# A minibinder on the surface of DsrE

The binder in this study covered a patch of helices and loops on the bacterial sulfur reduction protein DsrE. The patch included several phenylalanines, a loop whose backbone was open to hydrogen bonding, and a scattering of acidic and basic side chains.

Target sequence: MAEKKFVFIITHSFDNPDKAAGALQLATNMKAFDAEVDIFLMDKGVTLAKKGFAETVEWQKKDEFSPLHELIKTLSEDLDVKFYVCASCVKHFDIDKANLIPNAEIKPGSFLGEMLMERQGLTF

The 94-residue minibinder faced this surface mainly with its second helix and its second, third and fourth strands.

Starting binder sequence: QHVNLPSTKLSEANKQRIRDAMRQMGLSQSQIDRAIDRLQKYHDKYSGVEPLYGLSVDVDDRYVGLIVIEKEDGTMKVFIDVSPAPGASSSSNQ

Predicted complex (target, then binder):
């Protein structure tokens, strides 16, 4: 059977943590269906790639979700999902590449374009 | 919207610049007061401990997303995002 290949384009974090958590939860669920999933963080979503940041995010509905940092750790470390991080956005938020979560790589926007030639893109 | 601040302290001057940005983004004074109160508590917790920290505040029909970046040169940048609260309808122009 043909393998399903996706890229999750996550554009939210502190500004809409519900959307960020929901996207990460869906990516985890799709890995359970044997989908190939990579994540491309852009805009405000790149802040999720900063080591230690997801732990700091507070919001009123936080307890209705799995902890944001645990979702990231499961995908990044346990499920070996790549987190590609938009290069221009990283500079905008002053994120040092030495302080990225595991399994994260800084990439230009053209890399996302290359991924979309072979993958279904889902934008959150 | 972001606000560049000359120090990492939430001085009254720094808070006023953040309030001014919030007002320009359409928040009422009561919404601004609540968001600033939450930011103050969060700044007390993380300032000098984490260089990057975030907060989402539910103020009536708005979410106010805040991220604080404390730079090594002693300045601070605050990003402010204002969006409709969950359940707010969006009109398809269509």
């Amino acid at each position: 059977m043909a393998e399903k290949k996706f890229v999750f384009i996550i554009t939210h974090s502190f500004d809409n943590p519900d959307k960020a958590a929901g996207a990460l939860q869906l990516a985890t669920n799709m890995k359970a269906f044997d989908a190939e999933v990579d994540i491309f963080l852009m805009d405000k979503g790149v802040t999720l790639a900063k080591k230690g940041f997801a732990e700091t995010v507070e919001w009123q509905k936080k307890d209705e979700f799995s902890p944001l940092h645990e979702l990231i750790k499961t995908l990044s470390e346990d499920l070996d999902v790549k987190f590609y991080v938009c290069a221009s956005c990283v500079k905008h938020f002053d994120i040092d590449k030495a302080n990225l979560i595991p399994n994260a790589e800084i990439k230009p926007g053209s890399f996302l374009g290359e991924m979309l030639m072979e993958r279904q893109g889902l934008t959150f | 919207q972001h606000v560049n601040l000359p120090s990492t302290k939430l001085s009254e001057a720094n808070k006023q610049r953040i309030r001014d940005a919030m007002r320009q983004m359409g928040l009422s004074q009561s919404q601004i007061d609540r968001a600033i109160d939450r930011l103050q508590k969060y700044h007390d917790k993380y300032s000098g401990v984490e260089p990057l920290y975030g907060l989402s505040v539910d103020v009536d029909d708005r979410y106010v997303g805040l991220i604080v970046i404390e730079k090594e040169d002693g300045t601070m940048k605050v990003f402010i995002d204002v969006s409709p609260a969950p359940g707010a309808s969006s009109s398809s122009n269509q």

Each round applied one or two changes to the best design so far and compared the variant with it. All structures and binding effects were computed rather than measured, and they may be mistaken.

## The third and fourth strands

Round 1 made the change Ile67Leu in the binder's third strand, where isoleucine had rested against the target's Phe14, Thr47 and Phe53. The variant was predicted to be a far stronger binder than the starting design and was carried forward. Leucine touched the target's Phe14, Phe53 and Phe93. The two side chains are the same size, so moving the branch farther from the backbone probably gave a better fit among these rings.

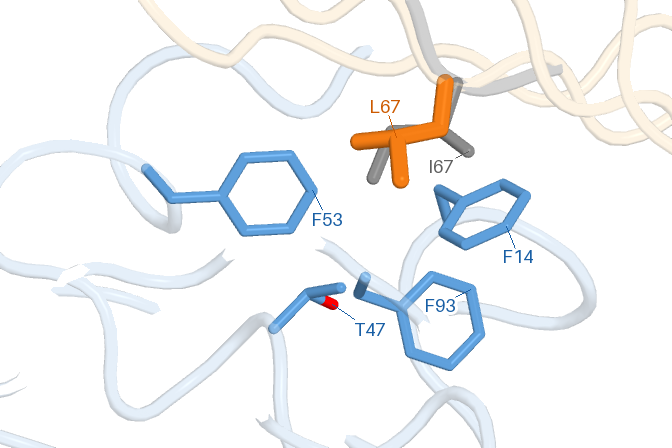
Binder change Ile67Leu, with the old side chain in gray, the new one in orange, and the target's Phe14, Thr47, Phe53 and Phe93 in blue. Dashes in these pictures mark polar contacts in a single prediction; the text follows the consensus of the predictions, so the two can differ.

Round 2 combined Lys71Met and Lys77Glu, in the third and fourth strands. Both lysines had formed salt bridges with the target's Asp94. The pair appeared to impair modelled binding and was dropped. Methionine still lay against that aspartate, while glutamate found no lasting partner. Losing positive charge beside an acidic residue was the likely cost, though neither change was tested alone.

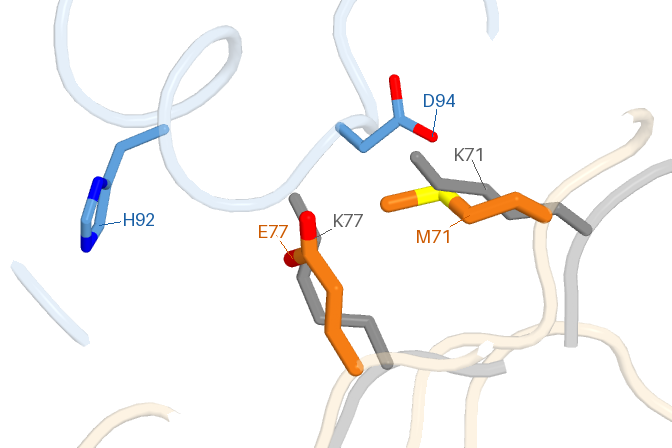
Binder changes Lys71Met and Lys77Glu near the target's His92 and Asp94.

## The second helix

Round 3 introduced Tyr42Asp in the binder's second helix. The tyrosine had hydrogen-bonded to the backbone of the target's Thr56 and leaned on both that residue and Glu58. Checked in silico, the change looked like an upgrade, and it was kept. Aspartate only grazed the same two residues, so the contacts did not explain the gain.

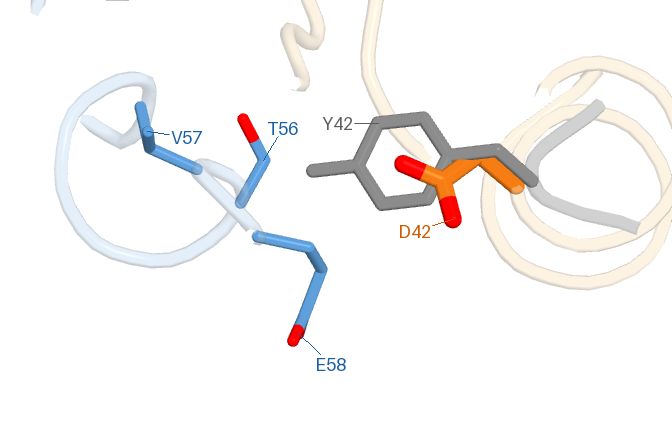
Binder change Tyr42Asp beside the target's Thr56, Val57 and Glu58.

## Around the target's Phe14

Round 4 tried Gly65Leu in the third strand, where glycine had made only faint contact with the target's Phe14 and Asp15. Following this change, the binder was expected to bind far less tightly, and glycine stayed. The variant could not be placed reliably on the target, leaving no contacts to interpret. One possibility is that leucine had no room there.

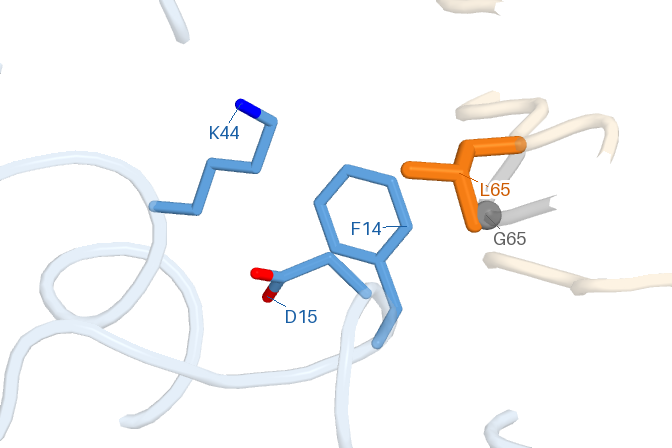
Binder change Gly65Leu with the target's Phe14, Asp15 and Lys44.

Round 5 made Gly54Ala in the second strand. The glycine's backbone had hydrogen-bonded to the target's Thr56 and to the backbone of its Glu58. The variant was computed to be a weaker binder than the best design so far and was set aside. Alanine touched the target's Phe14 and Phe53 and kept the bond to Thr56, but lost the one to Glu58. Its methyl group may have nudged the two backbones apart.

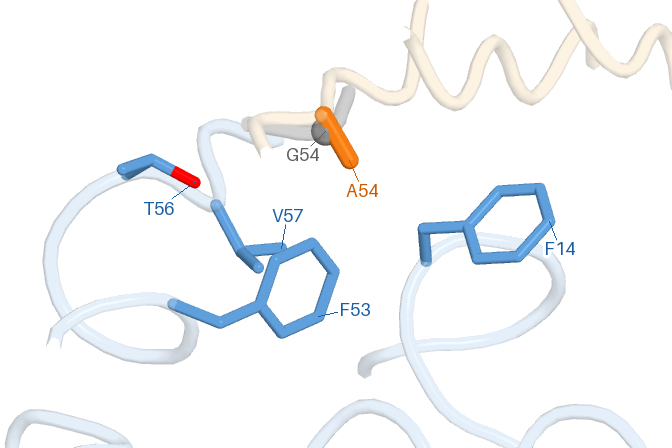
Binder change Gly54Ala among the target's Phe14, Phe53, Thr56 and Val57.

## The second strand and the loop before it

Round 6 shortened a binder loop residue with Glu50Asp. The glutamate had lain against the target's Thr56. The change appeared to impair predicted binding severely and was not kept. Aspartate formed a salt bridge with the target's Lys50, while the binder's Gly54 lost its backbone bond to the target's Glu58. The new pairing may have shifted the loop and strand at the expense of a more useful interaction.

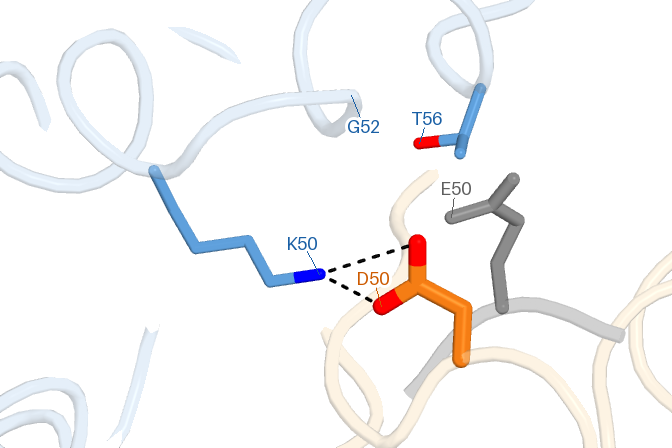
Binder change Glu50Asp near the target's Lys50, Gly52 and Thr56.

Round 7 paired Tyr53Arg with Leu55Ile in the second strand, where tyrosine had touched the target's Thr56 and leucine its Glu58. In the calculations the pair looked like a downgrade, and it was discarded. Arginine kept the threonine contact, isoleucine merely brushed the target's Phe14 and Glu58, and the binder's Ser56 gained contact with the target's Trp59. Looser packing at binder position 55 may have contributed, but the two effects could not be separated.

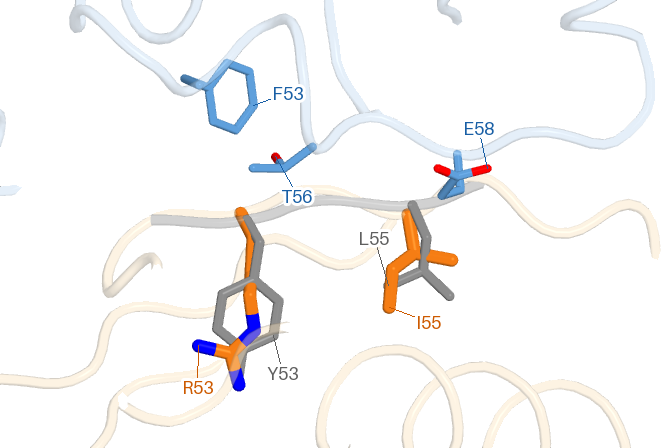
Binder changes Tyr53Arg and Leu55Ile with the target's Phe53, Thr56 and Glu58.

Round 8 combined Gly54Ala with Asp58Glu in the same strand. The glycine had bonded to the target's Thr56 and Glu58, and the aspartate had rested on its Gln60. With both changes, the binder was predicted to hold the target much less tightly, so neither was kept. Alanine again gained the phenylalanine contacts and lost a backbone bond, while the new glutamate's backbone bonded to the target's Gln60. The drop exceeded that of Gly54Ala alone, suggesting that the longer acid added a cost in this setting.

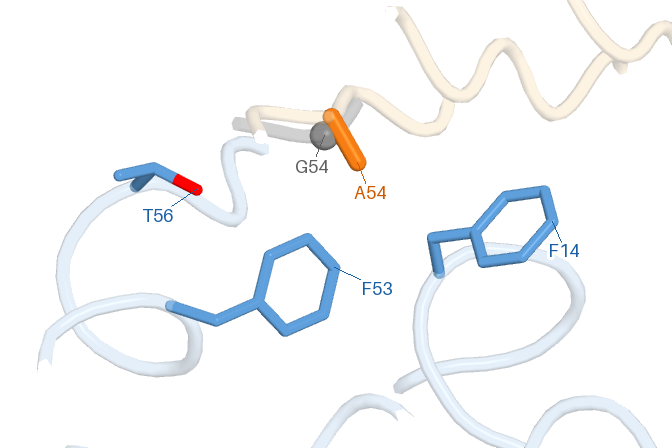
Binder change Gly54Ala beside the target's Phe14, Phe53 and Thr56.

Round 9 tested Glu50Gln in the loop with Lys71Asn in the third strand. The glutamate had touched the target's Thr56, and in this model the lysine only skimmed its Asp94. The variant was a weaker predicted binder than the best design so far and was dropped. Glutamine preserved the threonine contact, and asparagine had no consistent partner. Removing either charge could have mattered, but the small contact differences did not settle the cause.

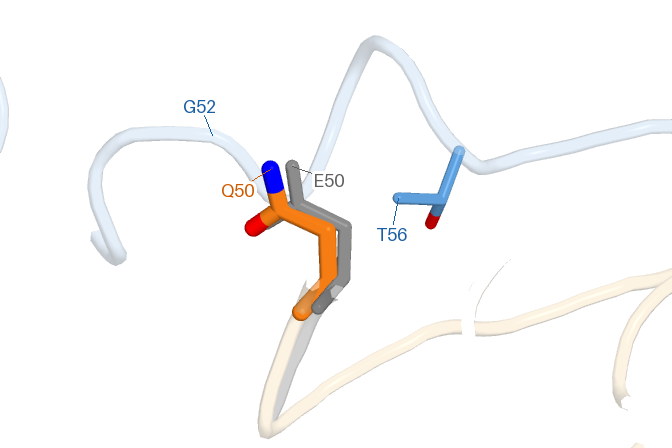
Binder change Glu50Gln near the target's Gly52 and Thr56.

## Around the target's Phe93

Round 10 made Lys77Tyr and Phe79Leu in the fourth strand. The lysine had formed a salt bridge with the target's Asp94, and the phenylalanine had sat against its His92 and Phe93. Together the changes appeared to weaken computed binding greatly, and both were rejected. Tyrosine hardly reached the target's His92, while leucine touched its Phe14 and Phe93. The lost salt bridge and the lost ring against histidine were both plausible causes.

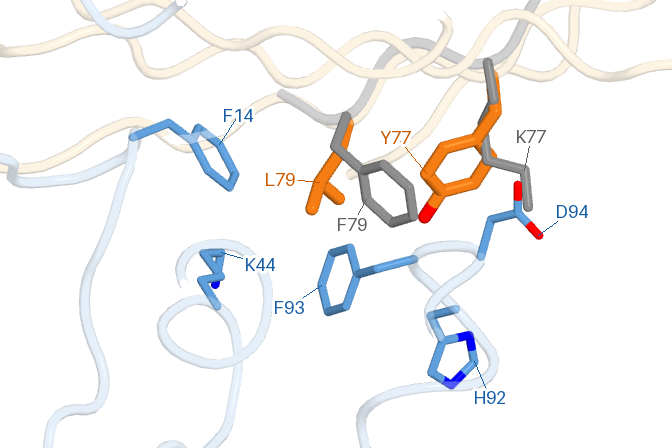
Binder changes Lys77Tyr and Phe79Leu with the target's Phe14, Lys44, His92, Phe93 and Asp94.

Round 11 tried Leu67Val in the third strand, where leucine by then contacted the target's Phe14, Thr47, Phe53 and Phe93. When modelled, this looked like a large downgrade, and leucine stayed. Valine reached only the target's Phe14 and Phe53, and the backbone bond between binder Gly54 and target Glu58 disappeared. Valine, like isoleucine, branches next to the backbone, and both missed the target's Phe93, which suggests that leucine's reach mattered.

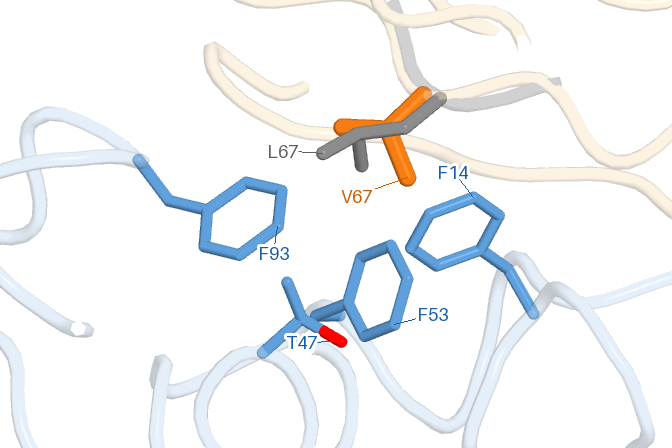
Binder change Leu67Val among the target's Phe14, Thr47, Phe53 and Phe93.

## Polar residues near the target's Asp18 and Glu58

Round 12 introduced Tyr63Arg in the third strand, where tyrosine had just brushed the target's Lys61. Following the change, the binder was expected to bind more tightly, and it became the best design so far. Arginine hydrogen-bonded to the target's Asn16 and formed a salt bridge with its Asp18, although binder Asp58 stopped resting on target Gln60. A long, positive side chain probably suited this spot because it reached polar partners that tyrosine had left unused.

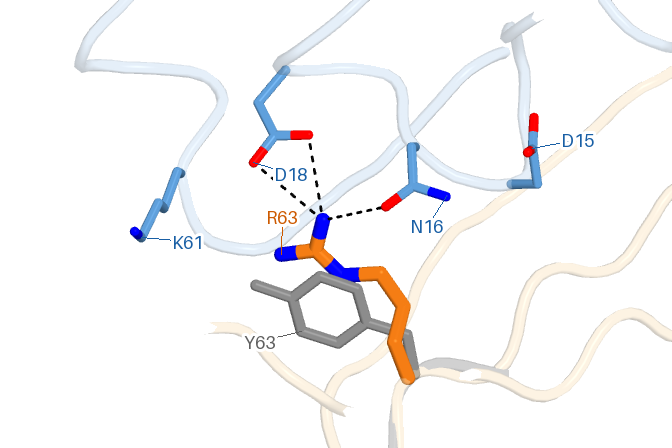
Binder change Tyr63Arg with the target's Asp15, Asn16, Asp18 and Lys61.

Round 13 placed Arg38His and Asp42His in the second helix. Both old residues had grazed the target's Glu58, and the aspartate also its Thr56. The variant was predicted to be a stronger binder, and both changes were carried forward. Binder His38 lightly touched target Gln60, while binder His42 bonded to the backbone of target Thr56 and lay against target Glu58. Those contacts may have helped, but tyrosine had made similar ones and ranked below aspartate, and neither histidine was tested alone.

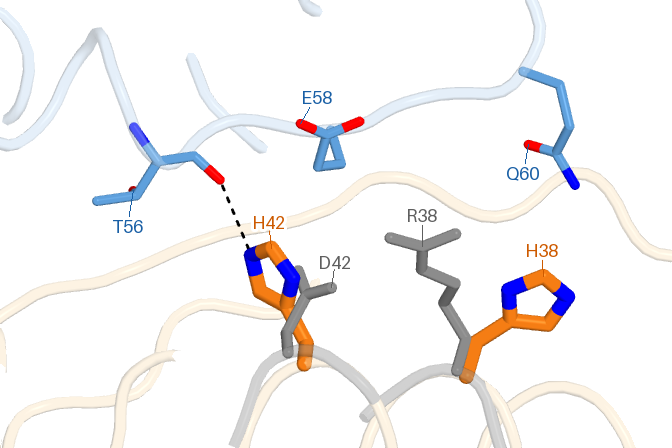
Binder changes Arg38His and Asp42His beside the target's Thr56, Glu58 and Gln60.

## Beside the target's His92

Round 14 added a hydroxyl with Phe79Tyr, on the fourth-strand ring that had contacted the target's His92 and Phe93. The change appeared to leave predicted binding about the same, so phenylalanine was retained. Tyrosine still lay on the target's Phe93 and hydrogen-bonded to the backbone of its His92. The bond may only have repaid the cost of taking the hydroxyl out of water.

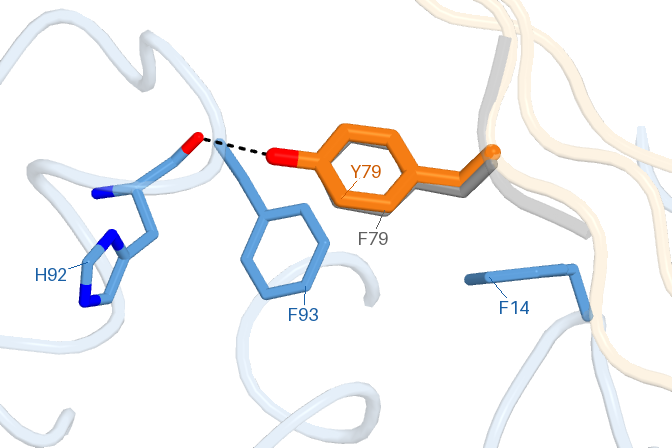
Binder change Phe79Tyr with the target's Phe14, His92 and Phe93.

## Where the two backbones meet

Round 15 tried Gly54Leu at the second-strand glycine that bonded to the target's Thr56 and Glu58. Checked in silico, it looked like a steep downgrade and was discarded. No dependable arrangement of the complex emerged. Crowding between the chains was a reasonable guess, given the result with alanine.

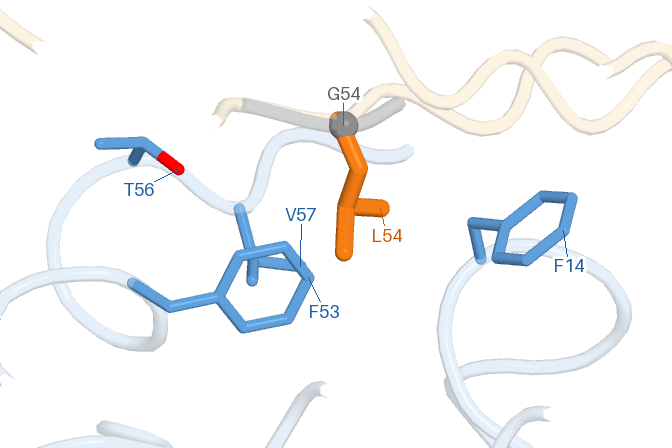
Binder change Gly54Leu near the target's Phe14, Phe53, Thr56 and Val57.

Round 16 replaced the same backbone-bonded glycine through Gly54Trp. With this change, the binder was computed to bind far less tightly, and glycine again stayed. Tryptophan touched the target's Ser13, Phe14, Pro17, Phe53, Val57 and Leu68. It kept the backbone bond to target Glu58 but bonded to the backbone of target Phe53 in place of Thr56.

Elsewhere, binder His42 lost contact with target Glu58, while binder Asp58 and Phe79 settled against target Gln60 and Phe14, respectively. Fitting the large ring probably strained the interface more than the added contacts could repay.

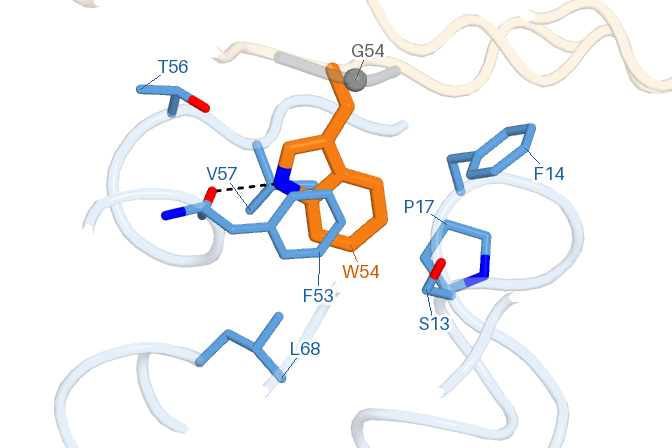
Binder change Gly54Trp among the target's Ser13, Phe14, Pro17, Phe53, Thr56, Val57 and Leu68.

Round 17 combined Ser56Trp in the second strand with Asp81His in the fourth. The serine had touched the target's Pro17 and shared a backbone bond with its Glu58. The aspartate had formed a salt bridge with the target's Lys44 while lying against its similarly charged Asp15. The variant was predicted to be a much weaker binder than the best design so far and was not kept.

Tryptophan retained serine's contacts and added the target's Asp18 and Trp59, while histidine kept both neighbors without the salt bridge. Binder Asp58 and Phe79 gained the same contacts as in the previous round, but binder Leu55 left target Glu58, and binder Arg63 lost its bond to target Asn16. The added bulk, the missing salt bridge or both could have been responsible.

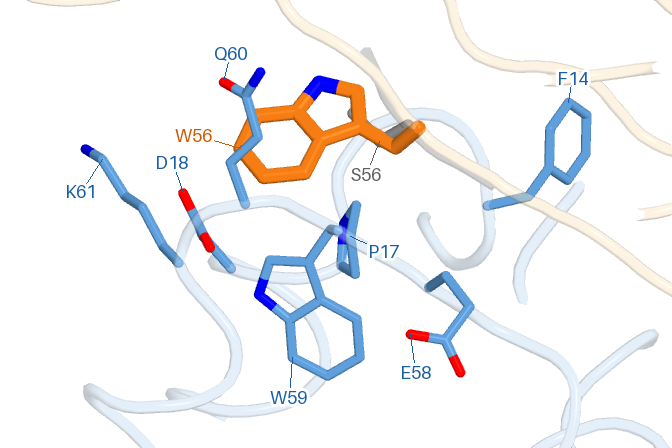
Binder change Ser56Trp with nearby target residues, including Pro17, Asp18, Glu58 and Trp59.

## The whole interface

The best design overall came from round 13. It differed from the start by Arg38His, Tyr42His, Tyr63Arg and Ile67Leu, and it was predicted to bind far better, with a confidently modelled interface.

Final binder sequence: QHVNLPSTKLSEANKQRIRDAMRQMGLSQSQIDRAIDHLQKHHDKYSGVEPLYGLSVDVDDRRVGLLVIEKEDGTMKVFIDVSPAPGASSSSNQ

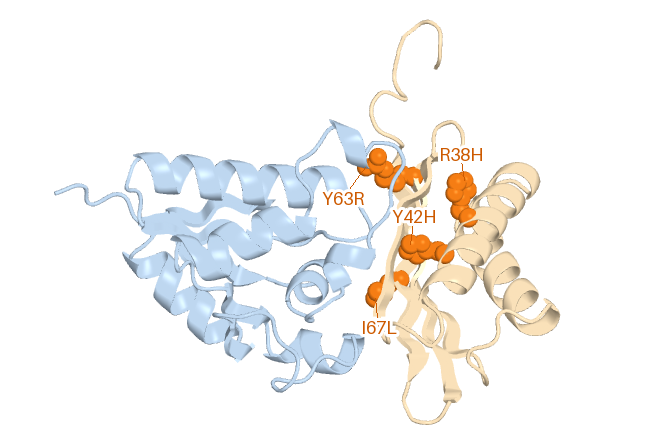
The final complex, with the target in pale blue, the binder in pale orange and the side chains that differ from the start as orange spheres.

The predictions favored a binder whose second strand lay close to the target, with the backbones of binder Gly54 and Ser56 bonded to that of target Glu58. Every replacement tried for the binder's Gly54 or Gly65 fared worse. Against the target's Phe14, Phe53 and Phe93, they favored leucine at binder position 67 over isoleucine or valine. Nearby, phenylalanine and tyrosine served about equally at binder position 79.

Around that center, the predictions favored arginine at binder position 63, facing the target's Asn16 and Asp18, and glutamate over aspartate at binder position 50. Paired changes gave less direct support for the binder's His38 and His42, its Lys71 and Lys77 near target Asp94, and its Asp81 near target Lys44. They argued against removing those complementary charges and against adding bulk where the backbones meet, even when the larger side chain touches more of the target.